Side-chain replacements in a nanobody against a Desmospora WYL domain

The target, from a WYL domain-containing protein of Desmospora: MIDETLRQAIRQEVPVQMIYLDQKGCITQRWVRVQSISRADILVYCLHKRAYRRFKRERVLAAALEDWSFSRCGMTGSTGMIGVD

The starting binder, a 125-residue nanobody: QVQLVESGGGLVQAGGSLRLACIASGRTASRRSVAWFRQAPGKEREFVAAIFRVLGATYYGESVKGRFTISRDNAKNTVYLQMNRLKPEDTAVYFCAADGGGYLDIRNPSDYDFWGQGTQVTVSS

Predicted structure:
């Protein structure tokens, strides 16, 4: 239920950890705040890159609402705001 | 800090099986994506398998798909690699690695922050 997870993340204003298949065929893990969901795309704020990105919905392989203990960041650096330890 | 220790390596005949364990220290270790890489002499590290923190999704390198299974026991902070139908080409030092919490390209060793010391697997014909 990837779509329901993304909608729930918007409603609850919480980050999503997602697995995304990029255009190069690489399987990637990302931290995002979902801003909107359209028919083919999702608009997100990428926490790692501090930028808005559009991702293809069909390329989102998995998504989960973030564990609050993992979403705390800023202890190690700005690019690692979702880092642990 | 996360520390990783591999175990279960050894010598096995072709067609045999081996189970590697990656034992992590630290409570947050169970909340990380973990991958196995391997390196044969004179070659670059090769992605073998990974298990993501997101829903425990698993992915495999083409050369091991169907033969190897990655799994996780969160209670023991341990990730296993079950290796079946081993071939001489599987001979390598096997390393486990864990992500640091940021962006991760699953196949890219540089995106993993924590590494074990490696365990030797030798498959004889």
């Amino acid at each position: 239920m990837i779509d329901e997870t993304l909608r729930q993340a918007i409603r609850q204003e919480v980050p999503v950890q997602m697995i995304y298949l990029d255009q190069k065929g690489c399987i990637t893990q990302r931290w995002v705040r979902v801003q909107s969901i359209s028919r083919a795309d999702i608009l997100v704020y990428c926490l790692h890159k501090r930028a808005y990105r559009r991702f293809k919905r069909e390329r989102v392989l998995a998504a989960a609402l973030e564990d609050w203990s993992f979403s705390r960041c800023g202890m190690t650096g700005s690019t690692g705001m979702i880092g642990v330890d | 800090q996360v520390q990783l220790v591999e175990s279960g390596g050894g010598l096995v005949q072709a067609g045999g099986s081996l189970r590697l364990a990656c034992i992590a220290s630290g409570r947050t270790a169970s909340r990380r994506s973990v991958a196995w890489f391997r390196q044969a002499p004179g070659k670059e590290r090769e992605f073998v398998a990974a298990i993501f923190r997101v829903l425990g999704a698993t992915y495999y390198g083409e050369s091991v798909k169907g033969r190897f299974t990655i799994s996780r026991d969160n209670a023991k902070n341990t990730v296993y690699l079950q290796m079946n139908r081993l071939k001489p080409e599987d001979t390598a030092v096997y390393f486990c690695a864990a992500d640091g919490g940021g962006y991760l390209d699953i196949r890219n060793p540089s995106d993993y922050d924590f590494w074990g010391q490696g365990t030797q697997v030798t498959v004889s014909s």

The site comprises target strands carrying Gln17, Ile19, Cys26 to Trp31 and Leu61 to Leu65, with loops around His48 and Phe70. At the outset, the binder's CDR3 forms backbone hydrogen bonds with target Ile27 and Gln29, CDR2 covers a largely nonpolar patch around Ile19, and CDR1 reaches Gln29 and Phe70. Numbering is sequential along each chain and follows no antibody scheme.

All structures and binding outcomes described here are computed predictions, not measurements. Each variant is made from, and compared with, the best design so far, called the incumbent.

1. Predicted affinity following R53K/Y103I turns out far lower. In the incumbent, binder Arg53 in CDR2 forms a salt bridge with target Glu66, while Tyr103 in CDR3 lies against target Thr28, Arg30 and His48. The variant cannot be placed reliably on the target. Lysine keeps the charge with less reach, and isoleucine lacks a broad aromatic face; either could be responsible.

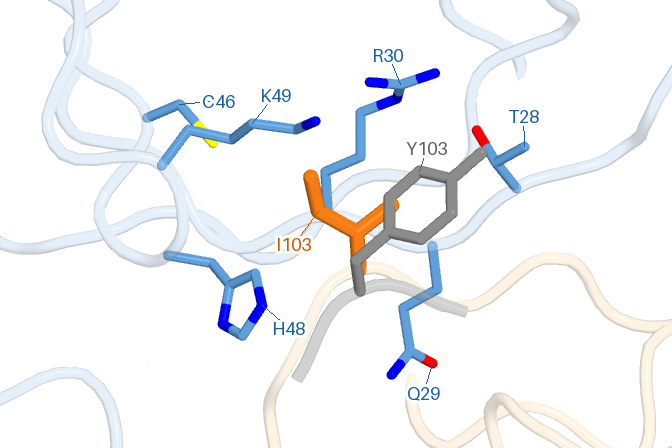
Y103I near target Thr28, Arg30 and His48, with the old side chain gray, the new one orange and target residues blue. The close-ups each come from a single predicted structure, whose polar contacts are dashed; the text counts only contacts that most of the models share.

2. F52W/Y103G is predicted to bind far more loosely than the incumbent. Binder Phe52 in CDR2 ordinarily rests on target Ile19, Ile27 and Gln29, but again no dependable complex emerges. Tryptophan may crowd that patch, and glycine removes the side chain at 103 altogether. Both unplaceable variants lack Tyr103, which suggests, without isolating it, that this ring matters.

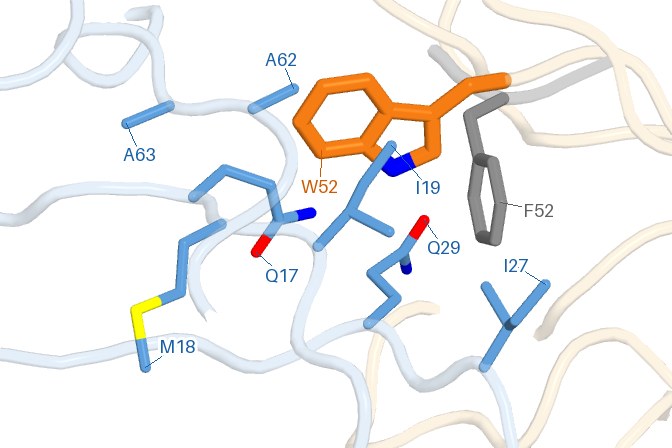
F52W near target Ile19, Ile27 and Gln29, with the variant laid onto the earlier design's pose.

3. For the L55E/G102V variant, we would expect binding to be weaker than the incumbent's. In CDR3, Gly102 only grazes target Gln29, whereas Val102 makes a backbone hydrogen bond with target Trp31 and nestles against Trp31, Leu47 and His48. Binder Arg31 also gains a salt bridge to target Glu66. These gains do not explain the decline. Glu55 in CDR2 skims target Ala62 and Ala63 as leucine did, so a charge beside nonpolar surface is one possible cost.

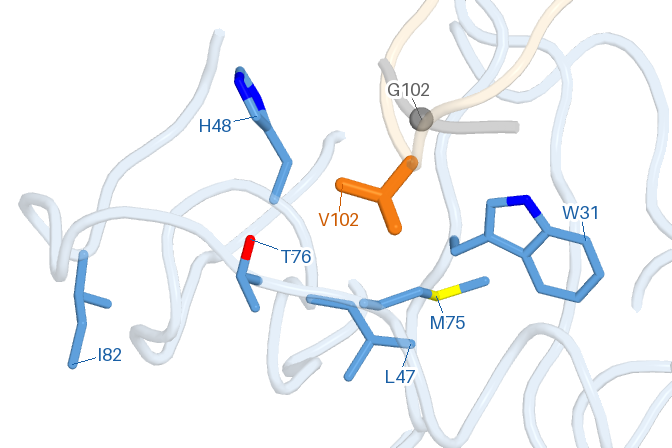
G102V beside target Trp31, Leu47 and His48.

4. Taken alone, the D105N/I106M variant may well bind more tightly than the incumbent, according to the prediction. Both replacements lie in CDR3. Asn105 brushes target Cys26, Ile27 and Thr28, where aspartate sat against Cys26. Met106 retains isoleucine's backbone hydrogen bond and side-chain contact with target Ile27. Removing a charge or adding a flexible nonpolar chain may help, though the contacts reveal no clear cause. This variant becomes the incumbent.

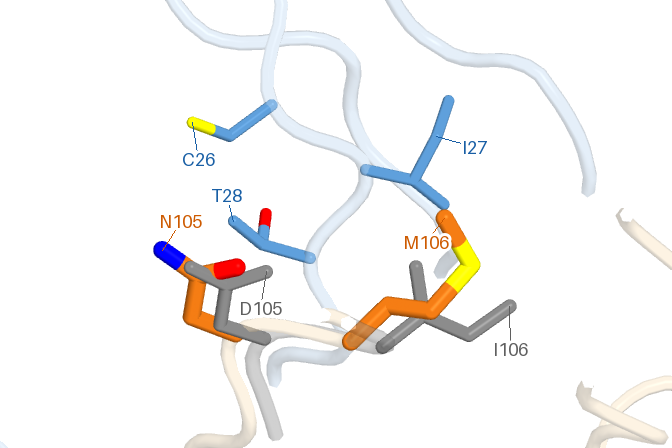
D105N/I106M along target Cys26, Ile27 and Thr28.

5. Introducing R31Y is predicted to leave binding about the same. In the incumbent, Arg31 of CDR1 hydrogen-bonds to target Ser69; tyrosine instead leans on target Phe70 and Cys73. Polar contacts seem to be traded evenly for nonpolar ones, and Arg31 stays.

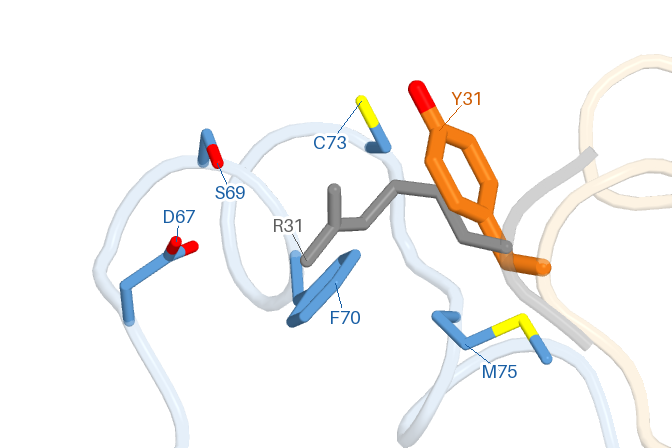
R31Y near target Ser69, Phe70 and Cys73.

6. Computed affinity following D99E turns out higher. Glu99 in CDR3 keeps aspartate's hydrogen bond to target Gln29 and also reaches Phe70. The binder shifts: its Thr28 meets target Met75, its Arg32 meets Phe70, and its Gly101 backbone bonds to His48, which Tyr103 releases. The extra methylene plausibly preserves the polar link while allowing a better fit against the target's loops. Glu99 is carried forward.

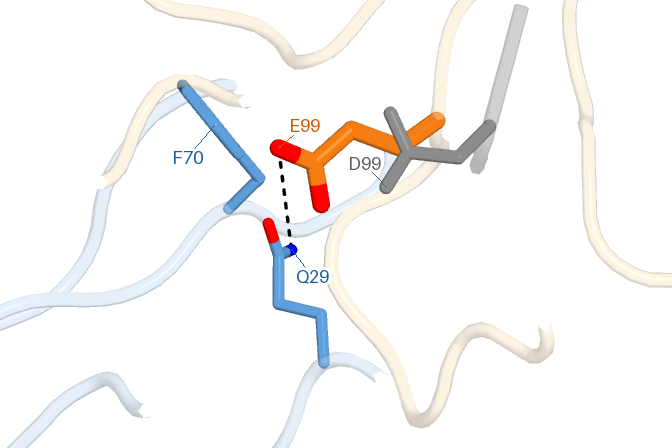
D99E with target Gln29 and Phe70.

7. S33I is predicted to bind more loosely than the incumbent. Ser33 in CDR1 hydrogen-bonds to target Gln29, which isoleucine can touch but cannot bond to. As the pose moves, binder Arg32 gains target Gln17 and Trp31, but binder Thr28 loses Phe70 and Met75, and Phe52 loses Ile27. In this setting the losses apparently outweigh the gains.

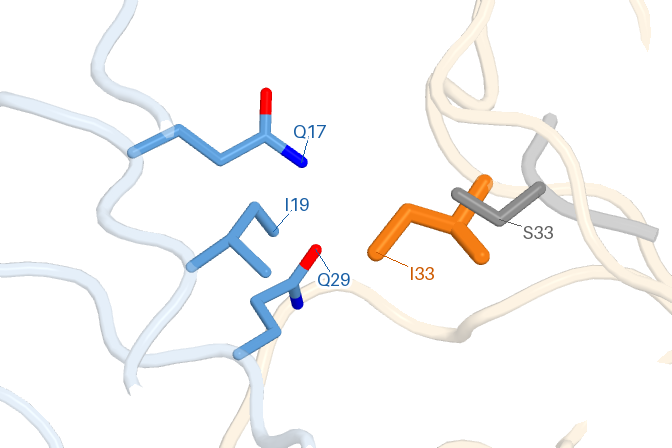
S33I near target Gln17, Ile19 and Gln29.

8. For the T28S/R53Y/Y59H variant, we would expect binding to be much weaker than the incumbent's. Ser28 in CDR1 gives up threonine's contacts with target Phe70 and Met75. Tyr53 forfeits arginine's salt bridge to target Glu66 and its contacts with Trp68 and Phe70. His59 in CDR2 keeps target Ile27 but loses Ile19 and Leu61. The pose shifts, and with all three positions losing contacts, none can be singled out.

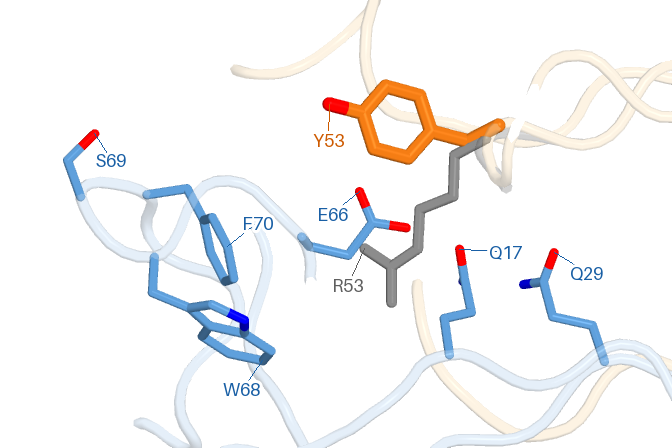
R53Y near target Gln17, Glu66, Trp68 and Phe70.

9. Taken alone, the R32W variant may well bind far less tightly, as modelled. Arg32 in CDR1 lies against target Phe70, whereas tryptophan finds no lasting partner. The binder moves, and its Thr28 and Arg53 also lose Phe70. A bulky, rigid ring seems a poor substitute for a flexible cation that can lie along an aromatic face.

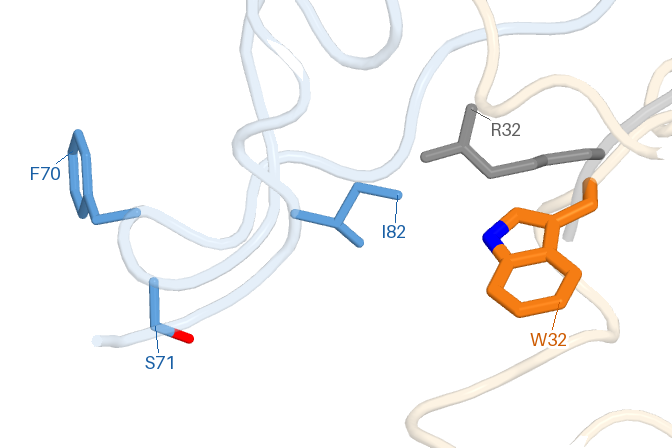
R32W near target Phe70 and Ser71.

10. Introducing R32H is predicted to lower binding. Histidine likewise makes no sustained contact, and binder Thr28 and Arg53 again lose target Phe70. Since a smaller ring also falls short, bulk alone is an unlikely explanation; arginine's reach or charge probably matters.

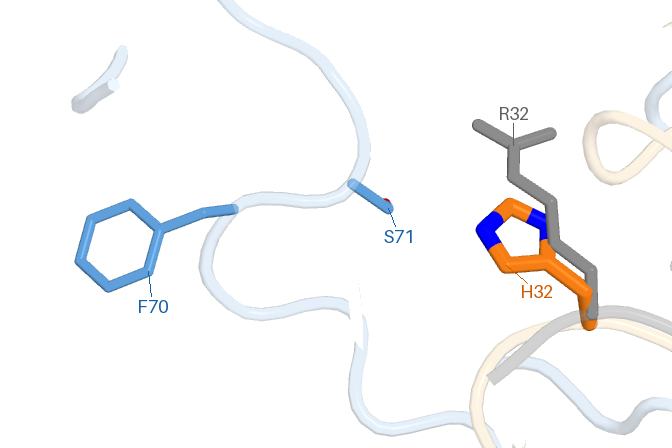
R32H near target Phe70 and Ser71.

11. Predicted affinity following S33I/G102L/R107S turns out higher. Glycine hardly engages the target, but Leu102 makes backbone hydrogen bonds with target Gln29 and Trp31 and settles against Trp31, Leu47 and His48. Ile33 again trades its predecessor's hydrogen bond for simple contact with Gln29, and position 107 in CDR3 has no stable target contact before or after. In the shifted pose, binder Arg32 gains target Gln17 and the Leu65 backbone, while binder Thr28 loses Phe70 and Met75.

Because S33I alone was unfavorable, Leu102 is the likeliest contributor, though it is not isolated. Valine made similar contacts in variant 3 without a net gain, so the particular side chain or its accompanying replacements must matter. All three replacements enter the incumbent.

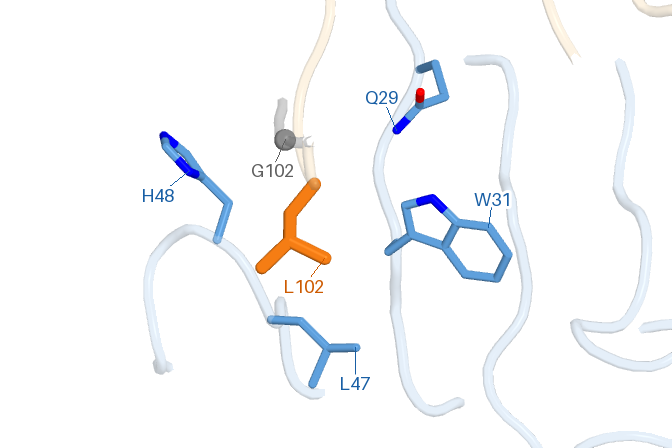
G102L with target Gln29, Trp31, Leu47 and His48.

12. S30F/E99Q is predicted to bind far more loosely than the incumbent. Ser30 in CDR1 grazes target Phe70, and phenylalanine loses even that. Gln99, like Glu99 in this incumbent, touches target Gln29 only lightly. The pose shifts, costing binder Arg32 its bond to target Leu65 and binder Leu104 its side-chain contact with Gln29. The harm appears indirect and could stem from either added bulk or lost charge.

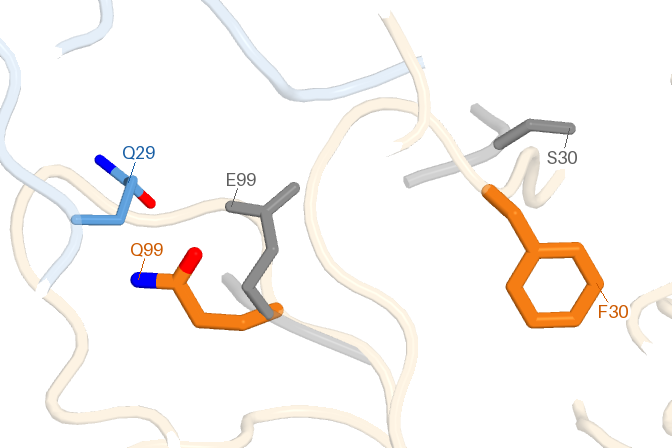
S30F/E99Q with target Gln29, the old binder laid onto the new pose.

13. For the F52K/G101K/L102D variant, we would expect binding to be much weaker than the incumbent's. No credible bound arrangement is found. Binder Phe52 had covered target Gln17, Ile19, Ala62 and Ala64, Leu102 had lain against Trp31 and Leu47, and Gly101 had passed close to Gln29 and Trp31. Burying charges on these largely nonpolar surfaces is probably costly, although the three effects cannot be separated.

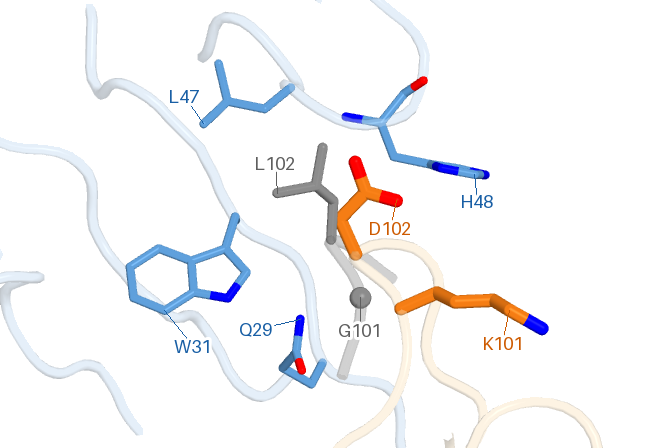
L102D and G101K near target Gln29, Trp31, Leu47 and His48, with the variant laid onto the earlier design's pose.

14. Taken alone, the G101Y variant may well bind less tightly, by the prediction. Tyr101 in CDR3 reaches target His48, and binder Arg31 gains a salt bridge to target Asp67. However, the pose changes: binder Arg32 loses target Gln17 and Leu65, and binder Leu55 loses Ala64. The large ring seems to win its contact by displacing more useful ones.

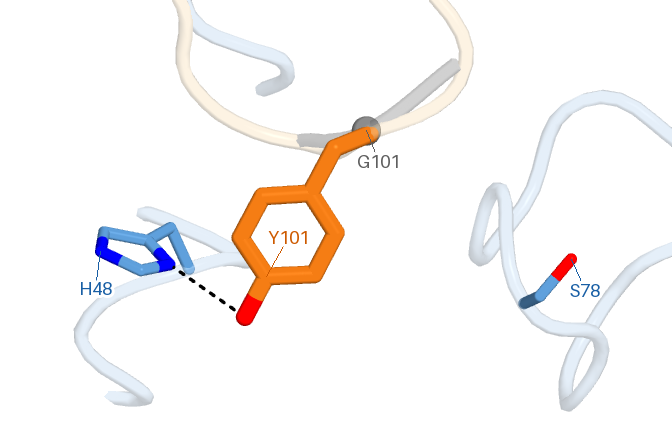
G101Y near target His48 and Ser78, with the old binder laid onto the new pose.

15. Introducing L104Y is predicted to lower binding sharply. Tyr104 in CDR3 retains leucine's backbone hydrogen bond and side-chain contact with target Gln29, so local contacts do not explain the drop. The binder shifts, however, and its Arg32 again loses target Gln17 and Leu65, suggesting that the larger side chain disturbs the overall fit.

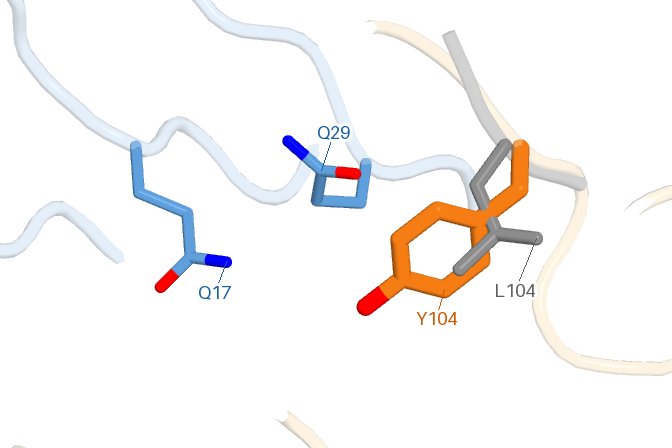
L104Y near target Gln17 and Gln29.

16. Computed affinity following G101N turns out essentially unchanged. Asparagine, like glycine, only skims target Gln29 and Trp31. Position 101 apparently tolerates a modest neutral side chain without profiting from it, and Gly101 stays.

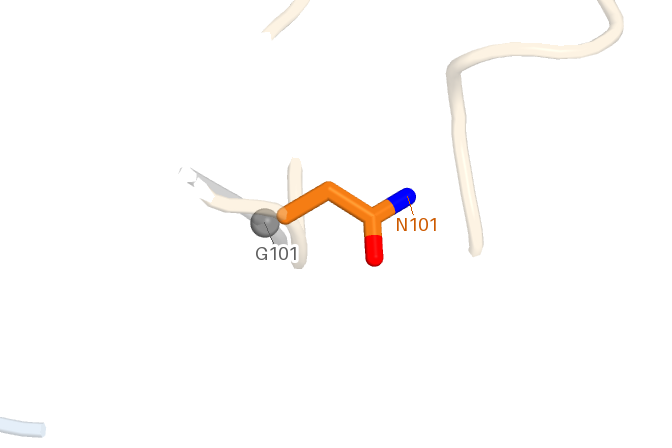
G101N, with no target residue close enough to be drawn.

The best design overall is variant 11, which carries S33I/D99E/G102L/D105N/I106M/R107S. It is predicted to bind far better than the starting nanobody, with a confidently modelled interface.

Its sequence: QVQLVESGGGLVQAGGSLRLACIASGRTASRRIVAWFRQAPGKEREFVAAIFRVLGATYYGESVKGRFTISRDNAKNTVYLQMNRLKPEDTAVYFCAAEGGLYLNMSNPSDYDFWGQGTQVTVSS

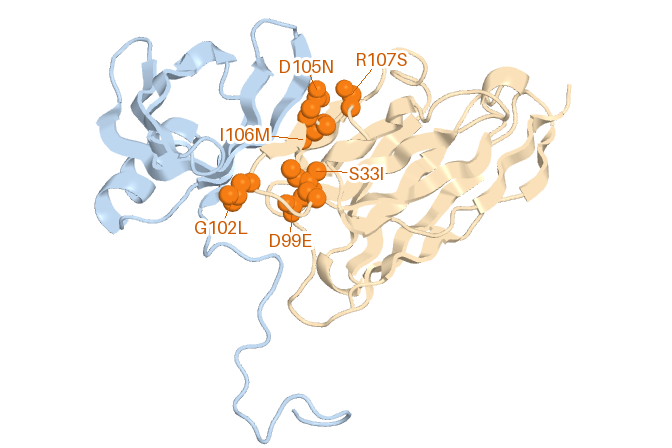
The final complex, with the target pale blue, the binder pale orange and side chains that differ from the start as orange spheres.

The predictions favor a CDR3 that runs along the target strand, with the backbones of binder residues 102, 104 and 106 bonding to target Trp31, Gln29 and Ile27 respectively. The preferred side chains are leucine at 102 against target Trp31 and Leu47, tyrosine at 103 over Thr28, Arg30 and His48, leucine at 104, and neutral Asn105 together with Met106. In CDR2, Phe52 and Tyr59 cover the patch around target Ile19, while Arg53, Val54 and Leu55 meet the region of Trp68 and Phe70. Binder position 32 favors arginine, which finally bonds to target Gln17 and the backbone of Leu65, Glu66 and Trp68. Glutamate is preferred to aspartate at 99, and isoleucine at 33 is supported only in combination.

The predictions disfavor rings at binder position 32, tyrosine at 101 or 104 and, less certainly, the loss of Tyr103 or new charges at 52, 55 and 102. An added contact tends to be unprofitable here when it pulls the rest of the binder out of position.